# Reworking a helical minibinder against an MqsR family toxin

The surface covered by the binder was made of the end of a helix, a glycine-containing turn just beyond it, and a neighbouring acidic patch of strand and loop. It belongs to an MqsR family toxin from a type II toxin-antitoxin system of Azospirillum. All structures and binding effects described here were predicted by a model, and none is an experimental result.

Target sequence: MFLIEGCPSSWHVGDMSTKRKPTYALASFQAVVAHEIKSQGDNGVITGSAIKGARSIGLGIAQMGNVIASLTARHFNHSVTTIGNSKEWQDVYYFPYEDNLTIYIKFRADAVCEFRLLSFKEKDEGS

Starting binder, 77 residues: SVVEQIKERILNIVDKGSATKEEMMELARLAAEGAKESGSPEQASFKEEMVRAIKANNFAGAMRAGRKILRFIKRNQ

Predicted complex (target, then binder):
Amino acid sequence: MFLIEGCPSSWHVGDMSTKRKPTYALASFQAVVAHEIKSQGDNGVITGSAIKGARSIGLGIAQMGNVIASLTARHFNHSVTTIGNSKEWQDVYYFPYEDNLTIYIKFRADAVCEFRLLSFKEKDEGS
Amino acid sequence: SVVEQIKERILNIVDKGSATKEEMMELARLAAEGAKESGSPEQASFKEEMVRAIKANNFAGAMRAGRKILRFIKRNQ
Repeated sequence: MFLIEGCPSSWHVGDMSTKRKPTYALASFQAVVAHEIKSQGDNGVITGSAIKGARSIGLGIAQMGNVIASLTARHFNHSVTTIGNSKEWQDVYYFPYEDNLTIYIKFRADAVCEFRLLSFKEKDEGS
Repeated sequence: SVVEQIKERILNIVDKGSATKEEMMELARLAAEGAKESGSPEQASFKEEMVRAIKANNFAGAMRAGRKILRFIKRNQ
């Protein structure tokens, strides 16, 4: 987060907190995703937004599962809070995939389906 | 347009999770048209990669080339 000297704090609409420590156990998330894919479940673990993001870079559900299963702690980048909910953390992982592609993966806990994969998409250069 | 047809075919294959050799060859033909329209050596190189993979019956390799073409299209829109 950046503060411009002399700017009123009221101009920082949509600010989010960040940290460099994972909120959630990666293995727990990986297990939930693997189960959802293997069972062909529609419990909401894999959101439409994540599917659309993966689709836009030519990856289907099977490849999403393989990538998520391949995540390690070293791929963790940061956590951010949800806009409007400073108590809800989202963990962000970057995964190097094929010829200069980096995949941005973001998920959070969910009271119903344990985890929700919110984003699975090409990482922006400035991220 | 050729660009939209390429995207549509790639996405259809992604949604199905498979493609026949004929479907991959039709995608490669569209990719060749796209490379010709753009004049891009980079796009032509991806098309050549796809053709080589199809001839080797390497569908994973052909899809890897397809993803490179998809990213090229996105970068140039």

On binder helix 1, L11 and D15 met target R55, while V14 covered the target's G58–L59 turn. On helix 4, L70 lay against target I57, and R64, R67, K68, R71 and K74 faced the target's acidic E98, D99 and E122. Each step changed binder residues in the current lead, the best design up to that point.

## Step 1: P41A, Q43L and R75K

P41 and Q43 in helix 3 and R75 in helix 4 had no lasting contact with the target. The variant ranked higher and became the current lead. The new residues also stayed clear of the target, so the contacts offered no explanation, although replacing a proline may have steadied helix 3.

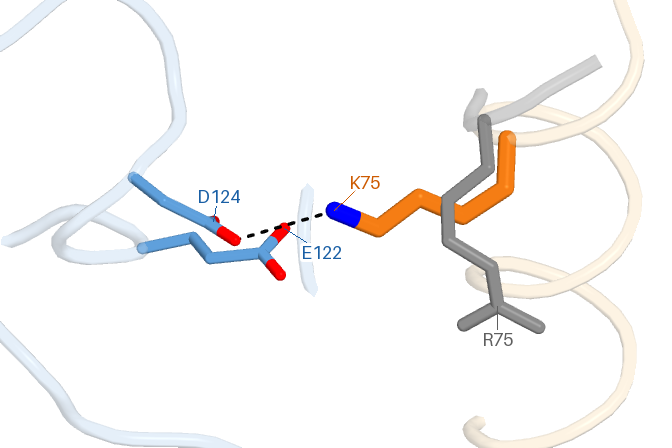
R75K near target E122 and D124, with the old side chain gray, the new one orange and target residues blue. Each close-up shows one of several predicted models, with close polar atoms joined by dashes; the description keeps to bonds found in a majority of the models.

## Step 2: L11V, R64Y and K68T

L11 had rested on target R55 and R64 on target E98, while K68 grazed target D99. Predicted affinity was far lower, and the variant could not be placed reliably. Removing positive charge opposite the acidic patch was a plausible cause, but so was shortening residue 11.

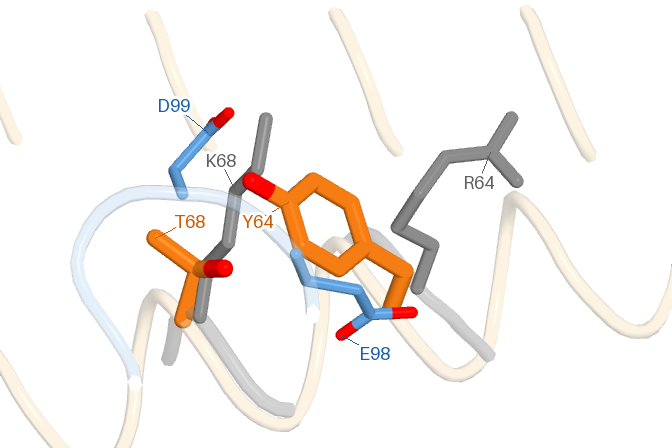
R64Y and K68T, overlaid on the earlier pose, with target E98 and D99.

## Step 3: L11F, V14F and R67M

L11 touched target R55, V14 and R67 shared the target's G58–L59 turn, and R67 also paired with target E98. This combination came out far behind in the prediction, without a dependable binding mode. The rings may have crowded the turn, and methionine could not supply a salt bridge.

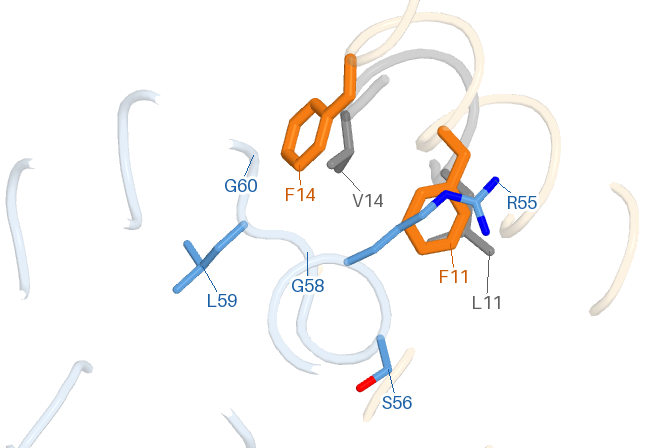
V14F and L11F, overlaid on the earlier pose, with target R55, G58 and L59.

## Step 4: L11D, K74L and K75N

Here L11 lay against target R55, K74 only brushed target E122, and K75 had no regular partner. The variant ranked much lower, and its position on the target was uncertain. Every change made the binder less positive, which probably suited this acidic site poorly.

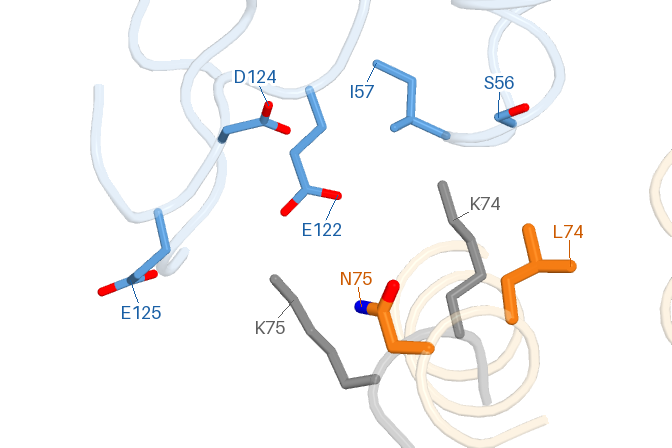
K74L and K75N near target S56, I57 and E122.

## Step 5: L11D, V14Q and R71K

L11 and V14 covered target R55, G58 and L59. R71 hydrogen-bonded to the target backbone at D99 and N100, leaned on N100 and L101, and paired with E122. Binding was predicted to be far weaker, and no clear arrangement emerged. Helix 1 had given up nonpolar surface, and lysine lacks arginine's broad hydrogen-bonding head; either could have mattered.

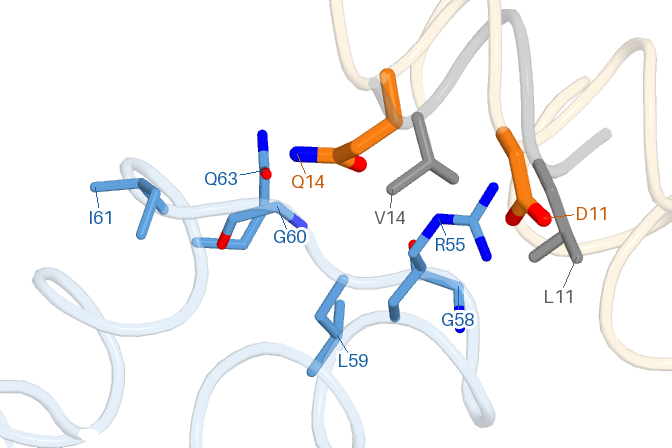
V14Q and L11D, overlaid on the earlier pose, with target R55, G58 and L59.

## Step 6: D15S

D15, on helix 1, sat against target R55 and formed a salt bridge with it. This change alone was predicted to destabilize the complex severely, leaving no trustworthy placement. Serine is short and neutral, so the lost charge pair was the likely reason.

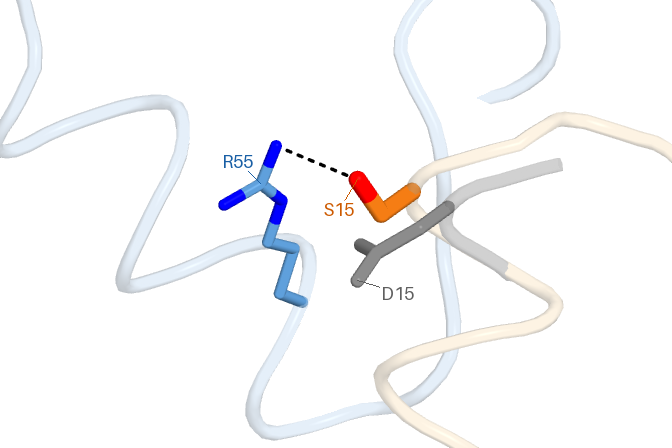
D15S beside target R55.

## Step 7: L43Q and K75R

Two starting residues were restored while A41 was kept; neither L43 nor K75 had held on to the target. The variant ranked lower. Q43 and R75 made no lasting contacts either, but the comparison suggested that at least one of Q43L and R75K had helped in step 1.

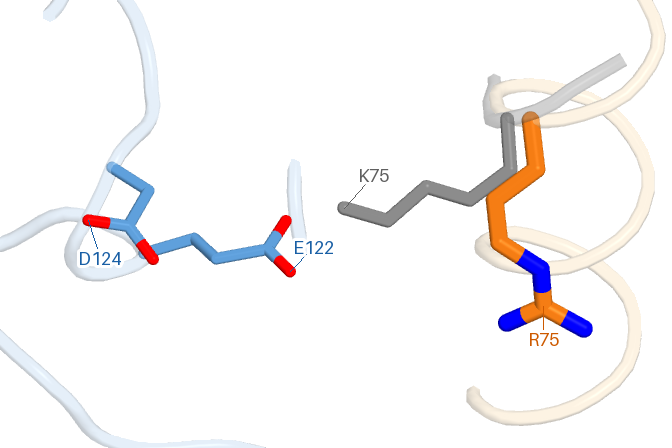
K75R near target E122 and D124.

## Step 8: R64H, R67K and K74A

Along helix 4, R64 touched target E98, R67 paired with that glutamate while covering the turn, and K74 skimmed target E122. Predicted affinity fell sharply, and the modelled complex was too uncertain to interpret. Reduced positive charge may have been responsible, or lysine may have been a poor substitute for R67.

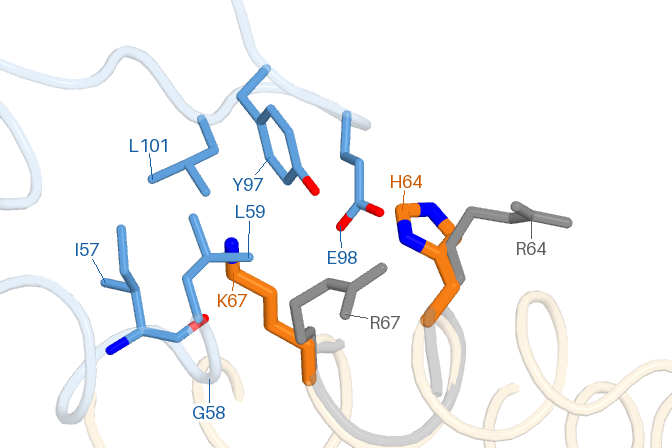
R67K and R64H, overlaid on the earlier pose, with target G58, L59 and E98.

## Step 9: V14S and R71V

V14 sat on target G58 and L59, while R71 linked the target's D99–L101 segment with E122. The pair came out far behind in the prediction, with no reliable docking geometry. Serine offers little nonpolar surface and valine has neither arginine's reach nor its charge, so both helices may have lost their hold.

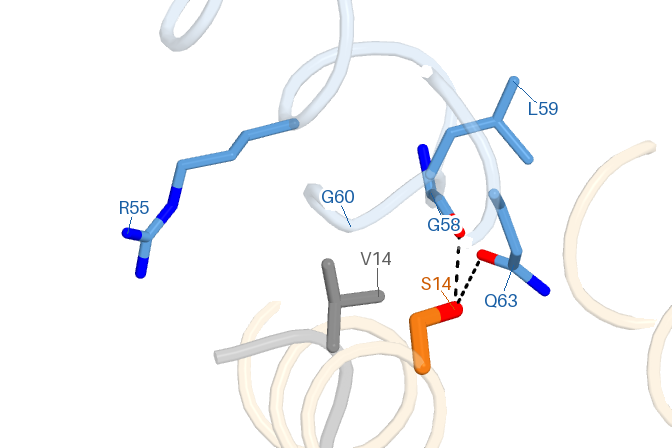
V14S near target R55, G58 and L59.

## Step 10: D15G

The aspartate paired with target R55 now lost its side chain entirely. The variant was predicted to bind much more weakly and could not be positioned with confidence. As with serine, the missing salt bridge was the probable cause, perhaps compounded by glycine loosening the helix.

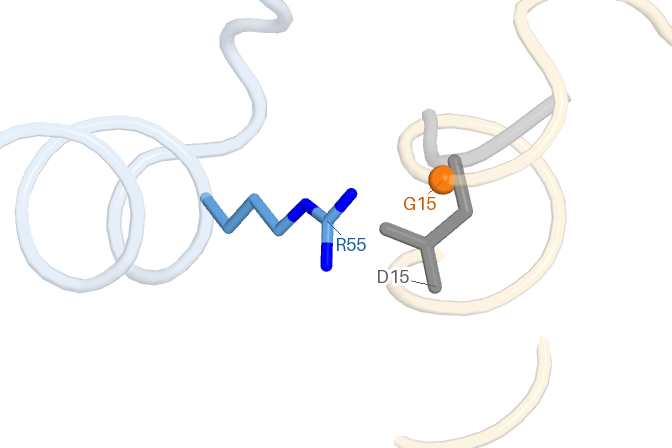
D15G beside target R55.

## Step 11: F46Y and N76H

Neither F46 in helix 3 nor N76 near the end of helix 4 engaged the target consistently. Predicted affinity was higher, and this variant replaced the step 1 design as the current lead. Y46 and H76 also stayed off the interface, leaving the gain unexplained by contacts.

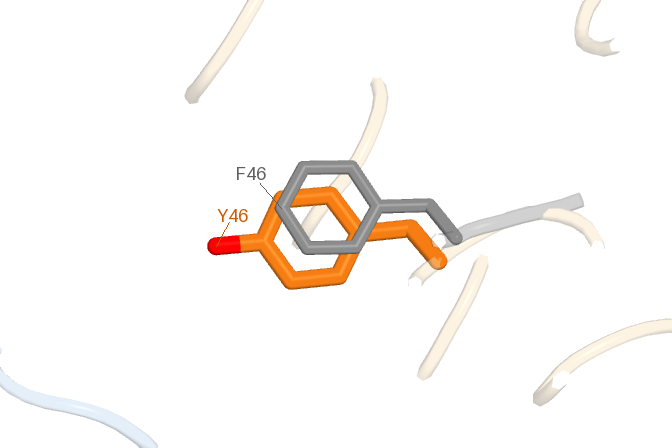
F46Y, with no target residue close enough to be drawn.

## Step 12: K36R, N58D and K74R

The binder's K36 in helix 2 and N58 in a loop had no persistent target partners, and K74 now just grazed target S56. The variant ranked lower and was set aside. R74 nevertheless formed a salt bridge with target E122, so a cost from K36R or N58D may have outweighed it.

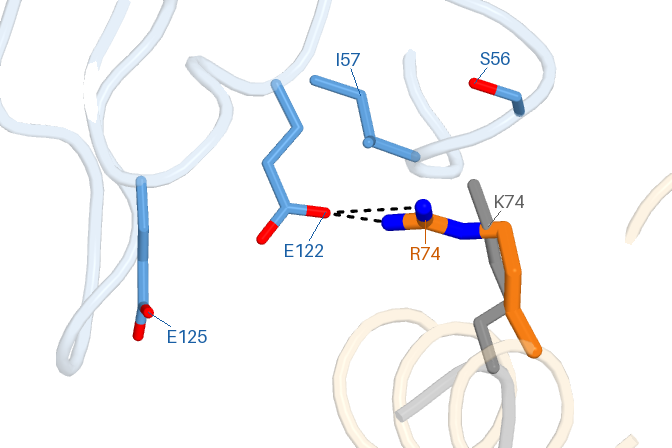
K74R near target S56, I57 and E122.

## Step 13: L11E, D15T and K68Q

L11 and D15 both held target R55, and K68 formed a salt bridge with target D99. Together the changes were predicted to weaken binding. E11 only brushed target R55 and S56, while T15 hydrogen-bonded to target R55 and Q68 to target N100. R67 gained contact with target Y97, but R71 lost its bond to the target's D99 backbone.

Hydrogen bonds probably made up only partly for the salt bridges and packing. The setback was milder than with D15S or D15G, though the lead and the accompanying changes differed.

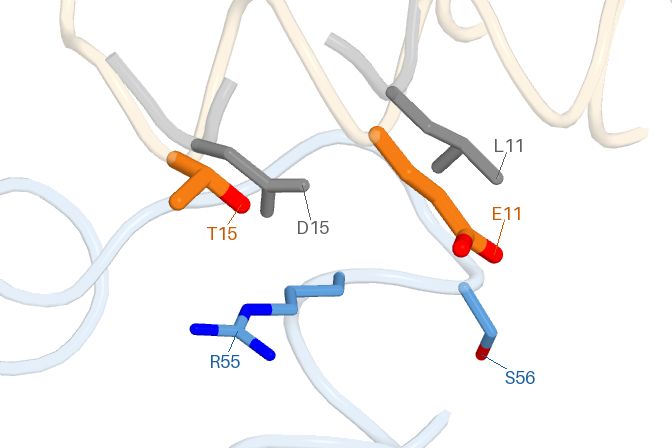
D15T and L11E beside target R55 and S56.

## Step 14: E4M, K21P and K74R

E4 in helix 1 and K21 in helix 2 lay outside the interface, and K74 lightly touched target S56. This version came out ahead in the prediction and became the current lead. R74 again paired with target E122 and now also hydrogen-bonded to the backbone of target S56, while L70 lost its packing against target I57. Arginine's ability to span those partners may have helped, but K74R had also been part of step 12 and was never tested alone.

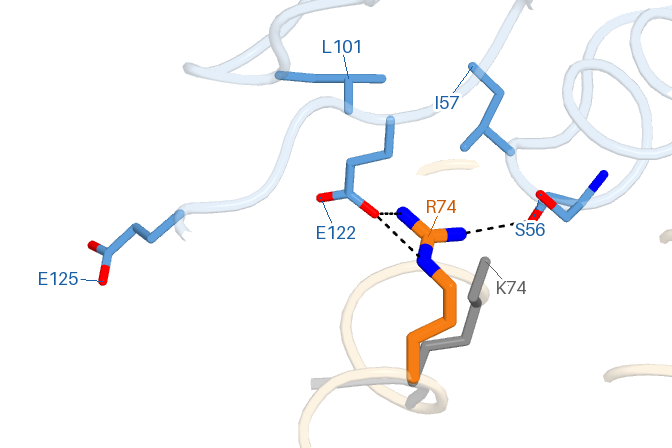
K74R with target S56, L101 and E122.

## Step 15: K47M

K47, in helix 3, had no sustained contact with the target. With methionine there, the binder was predicted to bind more tightly, and the change was carried forward. M47 made no lasting target contact either, so any benefit was presumably indirect, perhaps through packing within the binder.

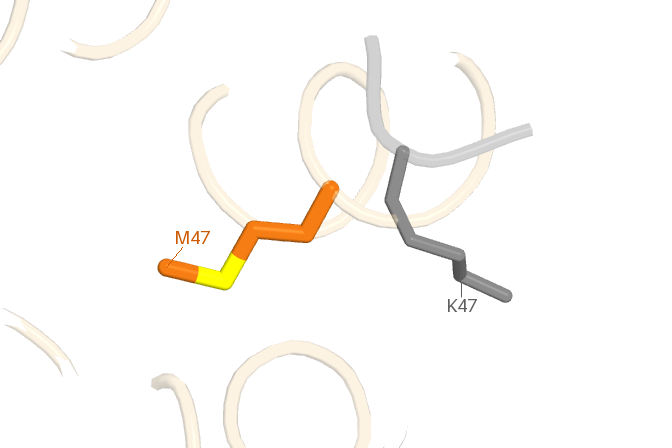
K47M, with no target residue near enough to appear.

## Step 16: L11Y

L11 lay along target R55. Tyrosine ranked lower, so leucine stayed. Y11 reached both R55 and S56 on the target, but V14 and D15 lost their own packing against R55. The larger ring seemed to gain its contacts at its neighbours' expense.

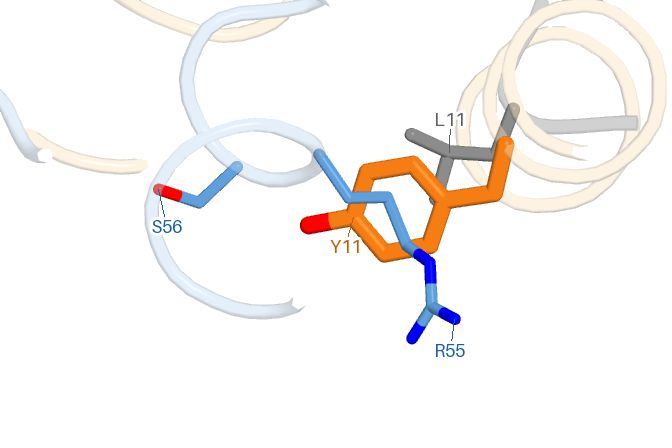
L11Y beside target R55 and S56.

## Step 17: L70H

L70, on helix 4, made only glancing contact with target residues R55 to G58. Predicted affinity was much lower with histidine, and no credible placement was found. Those light contacts hardly explained so large an effect; a polar ring may have fitted badly where the binder's helix met the target's.

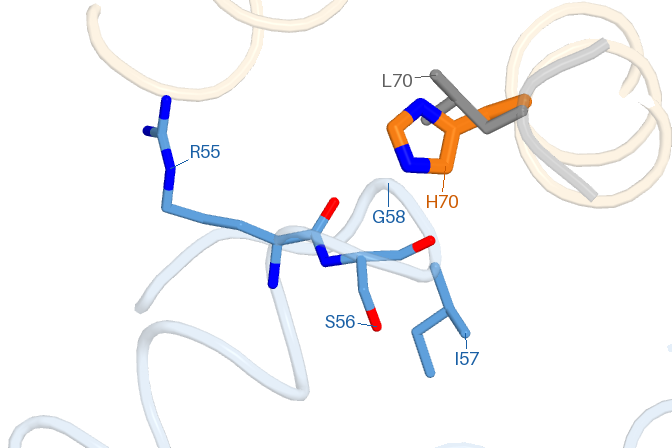
L70H facing target R55, S56, I57 and G58.

## Step 18: D15E, V51G and M63L

D15 was paired with target R55, whereas V51 in helix 3 and M63 in helix 4 lacked regular target contacts. The variant ranked far lower, with its binding geometry unresolved. Glutamate may have been too long despite keeping the charge, but glycine could equally have unsettled helix 3, and M63L could not be ruled out.

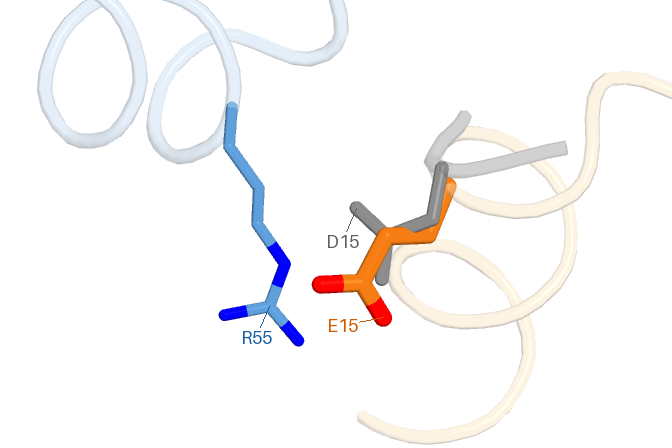
D15E beside target R55.

## Step 19: R71N

R71 bonded to the target's D99 backbone, lay on its L101 and paired with its E122. Asparagine was predicted to destabilize the complex greatly. N71 merely skimmed target S56, I57 and L101, and although R74 gained packing against target E122, R64 lost a salt bridge with target D99. A short, neutral amide apparently could not span the site as arginine had.

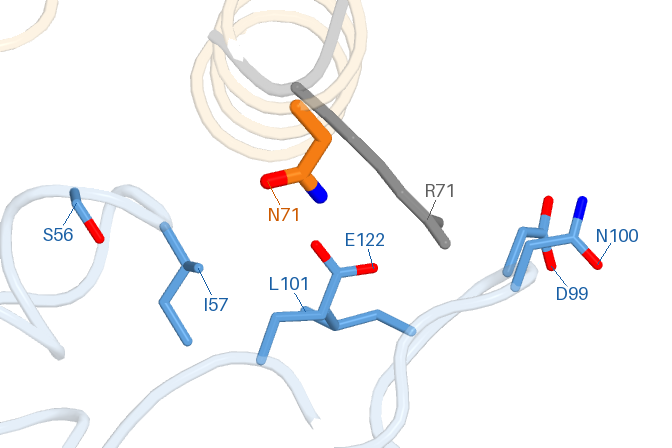
R71N among target D99, N100, L101 and E122.

## The final design: E4M, K21P, P41A, Q43L, F46Y, K47M, K74R, R75K and N76H

The best design overall came from step 15 and included the changes from steps 1, 11 and 14. It ranked far above the start and had a confidently predicted interface. Among its changed residues, only R74 touched the target consistently.

Final sequence: SVVMQIKERILNIVDKGSATPEEMMELARLAAEGAKESGSAELASYMEEMVRAIKANNFAGAMRAGRKILRFIRKHQ

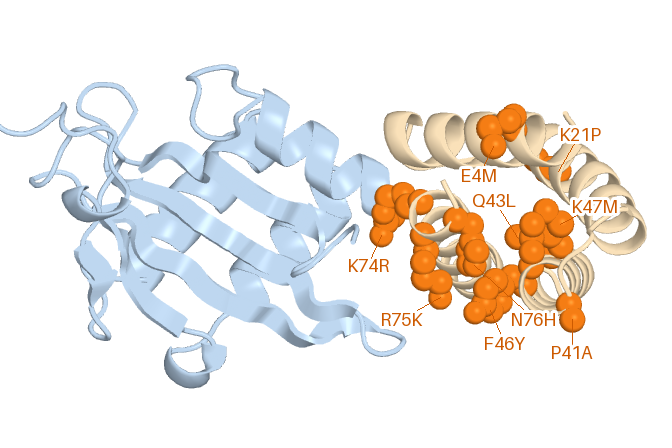
The final complex, with the target pale blue, the binder pale orange and side chains that differ from the start as orange spheres.

On helix 1, the predictions favored modest nonpolar side chains, L11 against target R55 and V14 over the target's G58–L59 turn, with D15 supplying a salt bridge to R55. On helix 4 they favored long, basic side chains. R64 paired with target D99, with K68 alongside, and R67 paired with target E98 while covering the turn and Y97. R71 and R74 both engaged target E122 and bonded to the target backbone, at D99 and S56 respectively.

Single changes gave the firmest support for keeping D15, L70 and R71, followed by L11; evidence for the other interface positions came from combinations. The predictions argued against small neutral residues at 15, an aromatic ring at 11, histidine at 70, a shorter side chain at 71 and, less directly, removing positive charge from helix 4. They favored keeping this interface intact while varying its edge and the scaffold behind it.